# Side-chain changes in a minibinder against sirohydrochlorin cobaltochelatase

The target was sirohydrochlorin cobaltochelatase from Clostridiaceae, or possibly one domain of it: MKAILLVGHGSRAKEAKEVFIKVSRELSNRIDKKVYIAFMENANPSIEDAFLKMKEEGIEEVDVLPYFLFEGIHIKEDIPDILRNMKDEFDIEIVFKRPIEYHSLIVDILIDRLKGEGICI

The starting design was a 93-residue minibinder: NNEELRKAVIKMFARLVFQVRKQMREYFQEIEETEDEEERERYERLYDKLYPLKEQAYAAQRKLRDGELSREEIEAFRELGKIYEREYLRYAQ

Predicted complex (target, then binder):
Amino acid sequence: MKAILLVGHGSRAKEAKEVFIKVSRELSNRIDKKVYIAFMENANPSIEDAFLKMKEEGIEEVDVLPYFLFEGIHIKEDIPDILRNMKDEFDIEIVFKRPIEYHSLIVDILIDRLKGEGICI
Amino acid sequence: NNEELRKAVIKMFARLVFQVRKQMREYFQEIEETEDEEERERYERLYDKLYPLKEQAYAAQRKLRDGELSREEIEAFRELGKIYEREYLRYAQ
């Protein structure tokens, strides 16, 4: 059985978690696949928690999708290190997908934001 | 053989990383939930002590996975893992 794991950085701000969860639900609805969530640091569920749950639910293959705008140290080192440990522990096939980085739709989002409301400083 | 030893040492660091990350999440929860400034600062210091230990353990795993290492080098990493485990125990209260 195949699943998607959406990975966020983790934030002290509870509002950021709510936005992340909303994205995961809309993704799941659009692709008609189960989407698990995890946070890289400082929030539950952890990546380890998500893999335990996926294994218990019979997941054999996972695409790991990082919800990050840029490829920094977390993308290049930390998440791959965690995922290698998860592969060793759970024997789940893992494909680590690219972060958002550049996509023409990002430019469309920025243009839309320019036309929207703002706060004058 | 060297391959079996290498895999065992990688697994030793994996267990350490799991423990460190779990402890860091618990300390972070305390940082967010405690109302006492002095206790919050204590948890922040403990969290900050564990963070580089996590990074060093990952770095060791990368060298073990990517390098062609002699048995002596692999054994040196095993000894390093024991040092990191003792360091973890100093801060995992």

The site on the target combined loop residues (Arg12, Met40 to Asn44, and Ser46) with helical surface rich in acidic side chains, including Glu48, Glu77, Asp78, Asp81 and Asp88. The binder faced it with its first and second helices. All structures and binding effects described here were computed, not measured. Each variant was made from the working design, the best one up to that point, and compared with it.

## Val10, Trp47, Ser55 and Ala65

The first variant had valine in place of Ile10, tryptophan in place of Tyr47, serine in place of Glu55 and alanine in place of Arg65. Ile10, on the first helix, had grazed the target's Asp88. On the second helix, Tyr47 had hydrogen-bonded to the target's Asn42, Glu55 had lain near its Asp78, and Arg65 had engaged its Arg84, Asn85 and Asp88.

With these changes, the target was predicted to be held more weakly. No reliable complex emerged. Losing Arg65's hydrogen bond and salt bridge was a plausible cause, though not an isolated one.

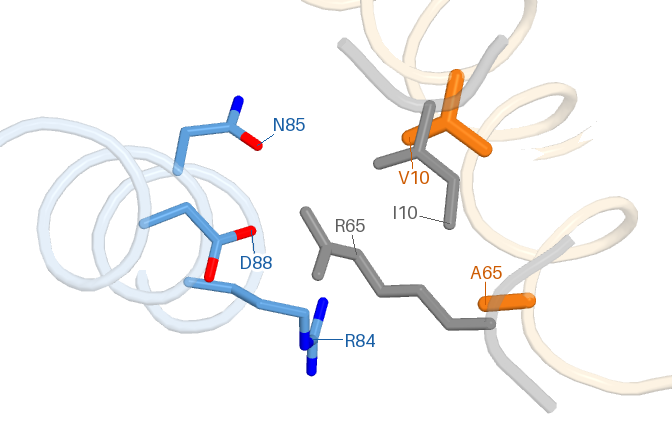
Alanine in place of Arg65 and valine in place of Ile10, with target Arg84, Asn85 and Asp88; old side chains are gray, new ones orange and target residues blue. The close-ups each come from a single predicted structure, whose polar contacts are dashed; the text counts only contacts that most of the models share.

## Leu55

Leucine in place of Glu55 removed a negative charge from beside the target's negatively charged Asp78.

According to the model, this likely had no effect on binding. Leucine made only glancing contact with Asp78. Relieving the repulsion was apparently not enough, perhaps because a hydrocarbon offers a carboxylate nothing in return.

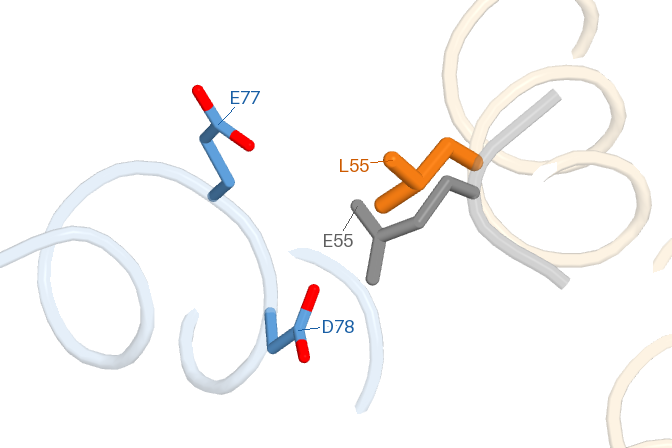
Leucine in place of Glu55, with target Glu77 and Asp78.

## Leu2, Ala17 and Asn28

The first helix received leucine in place of Asn2, alanine in place of Val17 and asparagine in place of Phe28. Of the old residues, only Phe28 had steadily touched the target, at Arg12 and Asn42.

In the prediction, these changes seemed to hurt binding. The binder had no dependable placement. Loss of the ring may have been responsible, although the other changes could have affected the binder's own structure.

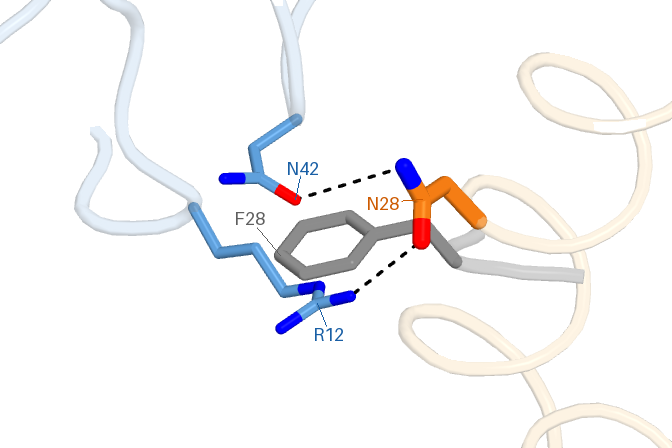
Asparagine in place of Phe28, with target Arg12 and Asn42.

## His18, Tyr28, Met47 and Asp55

This variant had histidine in place of Phe18, tyrosine in place of Phe28, methionine in place of Tyr47 and aspartate in place of Glu55. Phe18, on the first helix, had rested against the target's Glu48. Phe28 and Tyr47 had met the target's loops, and Glu55 had faced its Asp78.

The working design was roughly matched in predicted binding. His18 and Tyr28 preserved the packing, and Tyr28 added a hydrogen bond to the target's Arg12. Met47 lost touch with the target, while Asp55 kept the like-charge pairing. Gains and losses, here and elsewhere in the interface, may have cancelled.

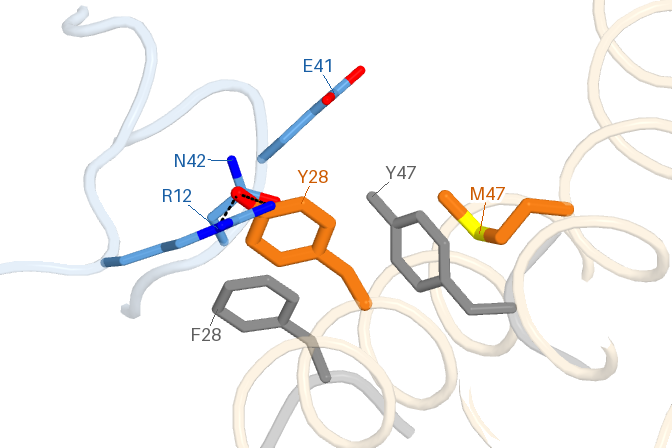
Tyrosine in place of Phe28 and methionine in place of Tyr47, with target Arg12, Glu41 and Asn42.

## Asp28

Aspartate in place of Phe28 put a short acid where a ring had lain against the target's Arg12 and Asn42.

This variant was computed to be the weaker binder, and its position on the target was uncertain. Although aspartate can pair with arginine, the loops seemed to need the broad, flat surface that phenylalanine and tyrosine had supplied.

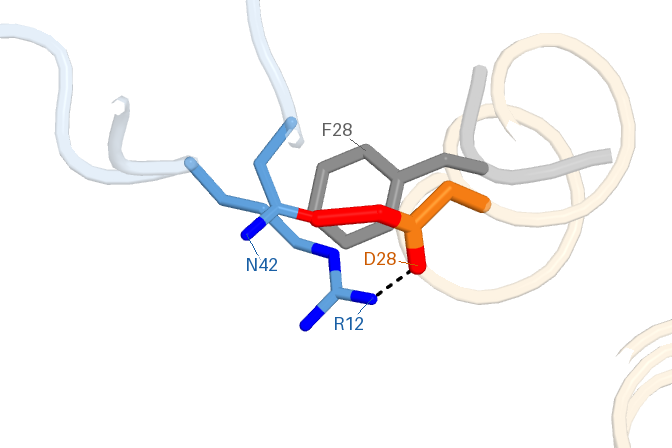
Aspartate in place of Phe28, with target Arg12 and Asn42.

## Lys55

Lysine in place of Glu55 reversed the charge next to the target's Asp78.

With this change, the target was predicted to be held far more tightly, and the variant became the working design. Lys55 formed a salt bridge with Asp78. Elsewhere, the binder's Arg25 gained contacts with the target's Asn42 and Asn44, while its Tyr58 and Arg62 lost some of theirs. Since leucine had made little difference, the benefit probably came from creating an attraction, beyond simply removing a repulsion.

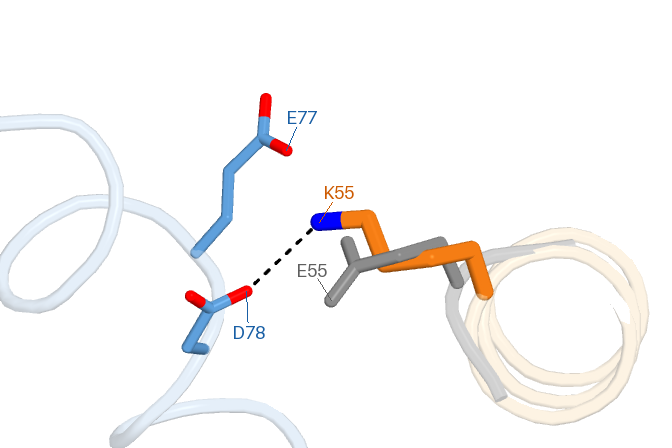
Lysine in place of Glu55, with target Glu77 and Asp78.

## Tyr45, Ala49, Phe58 and Glu66

The second helix received tyrosine in place of Arg45, alanine in place of Lys49, phenylalanine in place of Tyr58 and glutamate in place of Asp66. Among the old residues, only Tyr58 had made steady contact, with the target's Asp81.

The model indicated that binding was likely enhanced, and all four changes were carried forward. Phe58 lay against both Asp81 and Ile82 of the target, while the other new residues stayed clear. A ring without a hydroxyl may have suited the nonpolar isoleucine, but its contribution was not tested separately.

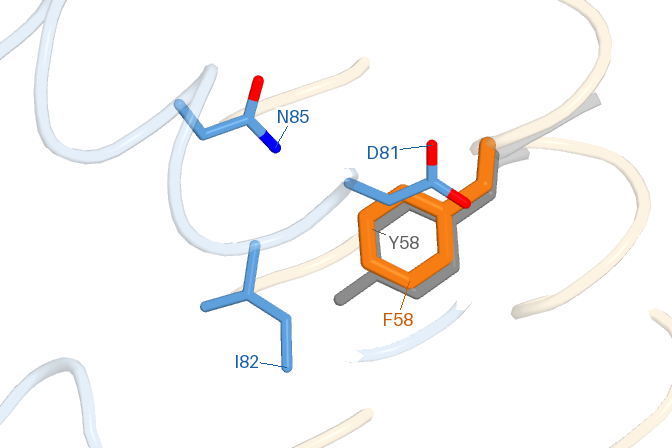
Phenylalanine in place of Tyr58, with target Asp81, Ile82 and Asn85.

## Arg5, Thr25 and Pro32

The first helix took arginine in place of Leu5, threonine in place of Arg25 and proline in place of Glu32. Arg25 had rested on the target's Asn42 and Ser46; the other two had no lasting contact.

The combination appeared to hurt predicted binding. Thr25 met the target's Asn42 and Ala43, and both it and the binder's Gln29 hydrogen-bonded to the Asn42 backbone. Arg5 and Pro32 stayed off the target. The salt bridge from Lys55 to the target's Asp78 disappeared, which may have outweighed the new loop contacts.

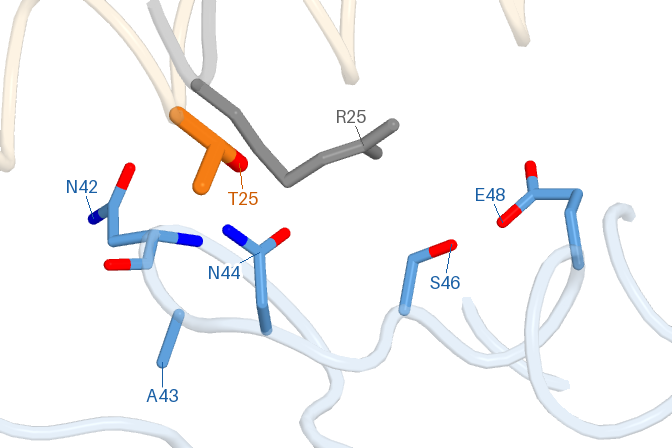
Threonine in place of Arg25, with target Asn42, Ala43, Asn44, Ser46 and Glu48.

## Trp21

The next change was tryptophan in place of Arg21, on the first helix. The arginine had hydrogen-bonded to the backbone of the target's Met40, paired with its Glu48 and lain against its Ile82.

The working design remained by far the better binder in the prediction. The variant could not be placed with confidence. A bulky, neutral ring presumably could not reproduce arginine's combination of reach, charge and hydrogen bonding.

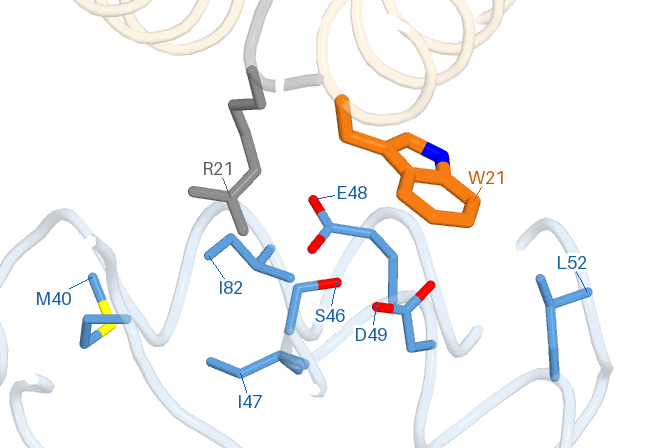
Tryptophan in place of Arg21, with target Met40, Ser46, Ile47, Glu48, Asp49, Leu52 and Ile82.

## Val14, Trp28, Ala62 and Glu65

This variant had valine in place of Ala14, tryptophan in place of Phe28, alanine in place of Arg62 and glutamate in place of Arg65. Ala14 had touched the target's Asn85, and Phe28 its Asn42. The arginines had formed salt bridges with its Asp81 and Asp88, respectively.

The variant was computed to be much the weaker binder, with no convincing complex. Removing positive charge from an acidic surface and placing an acid near Asp88 offered a likely explanation, but the larger side chains at 14 and 28 could also have interfered.

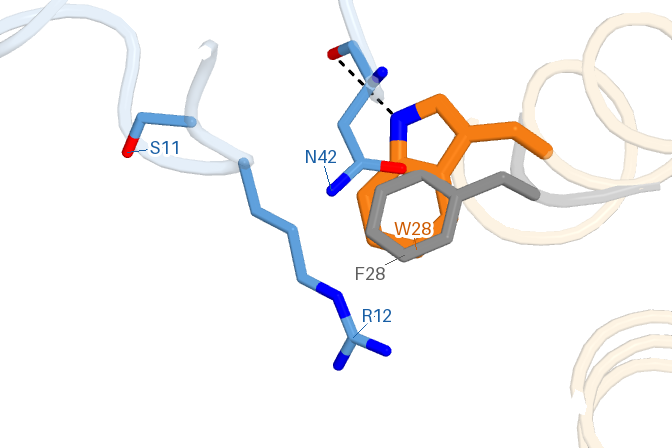
Tryptophan in place of Phe28, with target Ser11, Arg12 and Asn42.

## Val18, His28, Gln54 and Val58

Here the binder had valine in place of Phe18, histidine in place of Phe28, glutamine in place of Lys54 and valine in place of Phe58. The rings had covered the target's Glu48, Asn42, Asp81 and Ile82, and Lys54 had paired with its Glu41.

With these changes, the target was expected to be held far more weakly. No trustworthy arrangement was found. Reduced packing surface and the missing charge could both have contributed.

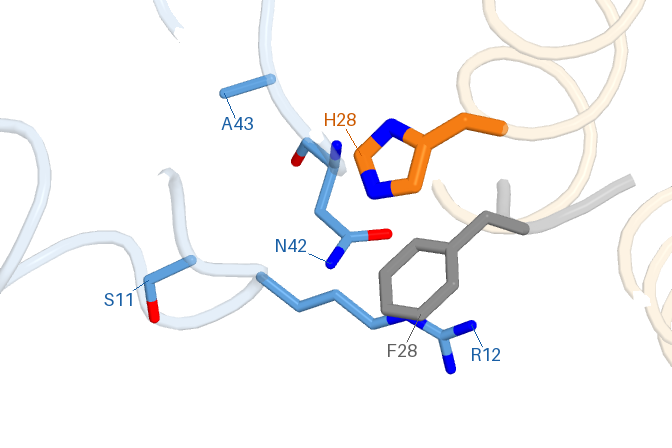
Histidine in place of Phe28, with target Ser11, Arg12, Asn42 and Ala43.

## Thr25

Threonine in place of Arg25 was now tried alone, shortening the side chain that had touched the target's Asn42 and Ser46.

By the model's estimate, binding was essentially unaffected, and the change was not retained. Thr25 lay against the target's Asn42 and Ala43, apparently trading one loop contact for a comparable one.

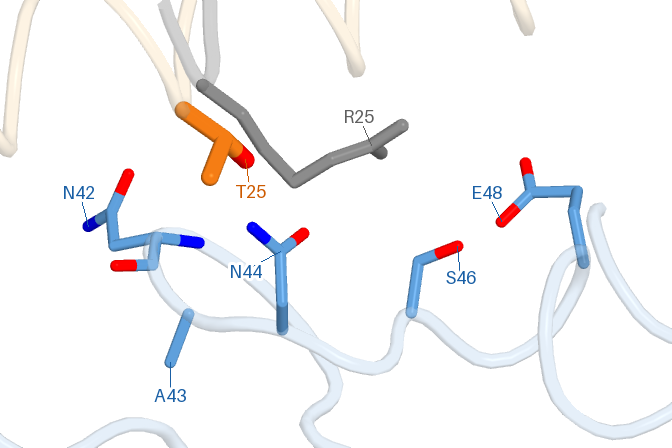
Threonine in place of Arg25 as a single change, with target Asn42, Ala43, Asn44, Ser46 and Glu48.

## Thr25, Pro32 and Val52

Threonine in place of Arg25 was combined with proline in place of Glu32 and, on the second helix, valine in place of Pro52. Only Arg25 had been in steady contact, again with the target's Asn42 and Ser46.

This set seemed to help predicted binding, and it became the working design. Thr25 met the target's Asn42 and Ala43, and Pro32 its Arg12. The binder's Arg21 and Met24 gained contacts with the target's Glu41, and its Lys54 paired with the target's Asp78.

Val52 made no steady contact. Because proline interrupts helical hydrogen bonding, its removal may have settled the second helix. That would fit the poorer result for Thr25 and Pro32 when combined with Arg5, but Val52 was never tested alone.

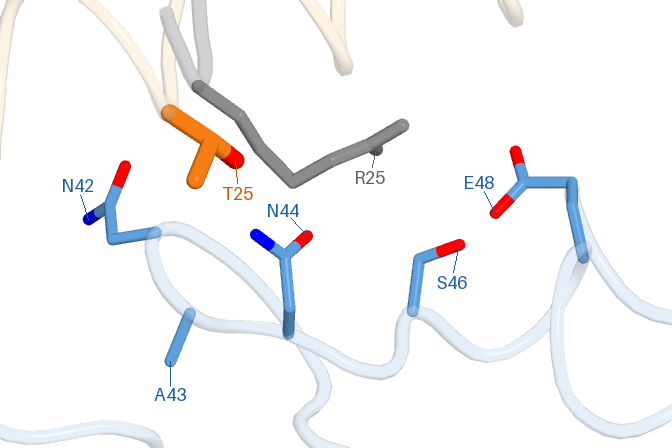
Threonine in place of Arg25, with target Asn42, Ala43, Asn44, Ser46 and Glu48.

## Ile18, Arg25, Glu32 and Tyr58

This variant had isoleucine in place of Phe18, arginine in place of Thr25, glutamate in place of Pro32 and tyrosine in place of Phe58. The old residues had packed against the target at Glu48, at Asn42 and Ala43, at Arg12, and at Asp81 and Ile82, respectively.

The working design was predicted to be much the better binder. Ile18 scarcely reached the target's Glu48, Tyr58 lacked contact with its Ile82, and Lys54 lost its pairing with Asp78. Arg25 hydrogen-bonded to the target's Asn44 and Glu32 paired with its Arg12, evidently without compensating. Ile18 was a reasonable suspect, since the other changes restored earlier residues, but undoing previous gains could also have mattered.

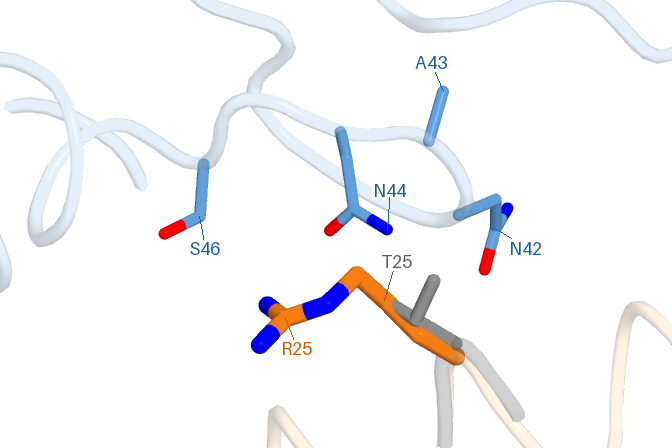
Arginine in place of Thr25, with target Asn42, Ala43, Asn44 and Ser46.

## Arg5

Arginine in place of Leu5 altered a position early in the first helix that had no steady target contact.

The variant was computed to be neither appreciably stronger nor weaker, and was set aside. Arg5 also stayed off the target, suggesting that positive charge offered little without a nearby partner.

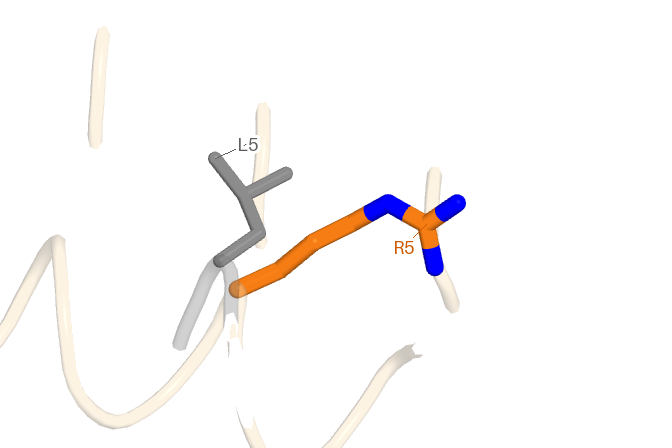
Arginine in place of Leu5, with no target residue close enough to be drawn.

## Leu21, Ala32 and Gln65

The binder received leucine in place of Arg21, alanine in place of Pro32 and glutamine in place of Arg65. Arg21 had engaged the target's Met40, Glu41, Glu48 and Ile82, Pro32 its Arg12, and Arg65 its Arg84, Asn85 and Asp88.

With these changes, the target was predicted to be held far more weakly. The model gave no reliable complex. Neither leucine nor glutamine could maintain the arginines' salt bridges, a likely cause consistent with every earlier replacement at those positions.

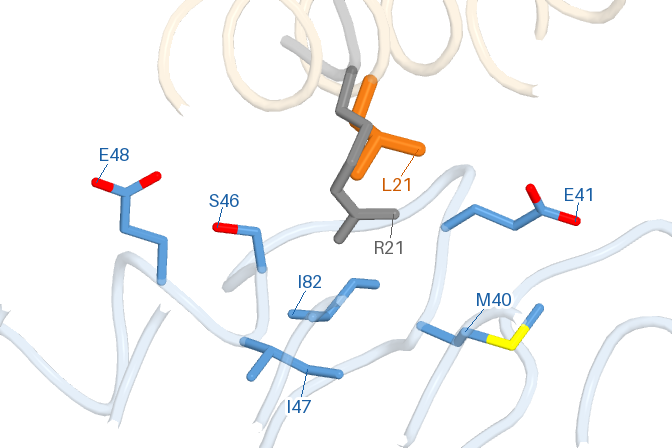
Leucine in place of Arg21, with target Met40, Glu41, Ser46, Ile47, Glu48 and Ile82.

## The resulting design

The best design overall carried Thr25, Pro32, Tyr45, Ala49, Val52, Lys55, Phe58 and Glu66. It had a confidently modelled interface and was predicted to bind far better than the starting design.

Its sequence was: NNEELRKAVIKMFARLVFQVRKQMTEYFQEIPETEDEEERERYEYLYDALYVLKKQAFAAQRKLREGELSREEIEAFRELGKIYEREYLRYAQ

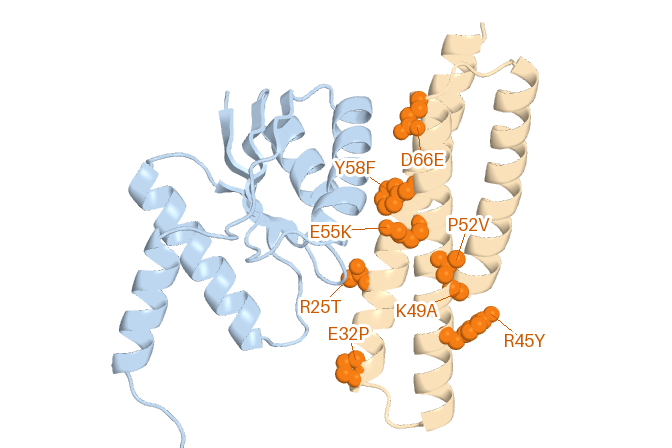
The whole final complex, with the target pale blue, the binder pale orange and side chains that differ from the start as orange spheres.

## What the target wanted from a binder

The predictions favored long, positively charged side chains aimed at the target's acids. The clearest evidence came from single changes at Lys55, which ultimately paired with the target's Glu77 and Asp78, and at Arg21, which spanned its Glu41, Glu48 and Met40 backbone. The binder's Lys54, Arg62 and Arg65 extended this pattern to the target's Glu41, Asp78, Asp81 and Asp88, although they were replaced only in combinations.

They also favored flat rings: Phe28 against the target's Arg12 and Asn42, Phe18 against its Glu48, and Phe58 against its Asp81 and Ile82. Histidine at 18 and tyrosine at 28 appeared tolerable together. Tyr47 and Gln61 supplied hydrogen bonds to the target's Asn42 and Asn85, while position 25 accepted either threonine or arginine.

The predictions argued against an acid at 28 or 55 and a bulky neutral ring at 21. Less certainly, they disfavored stripping the other interface charges, putting branched aliphatic residues in place of the rings, and keeping proline at 52 in the second helix.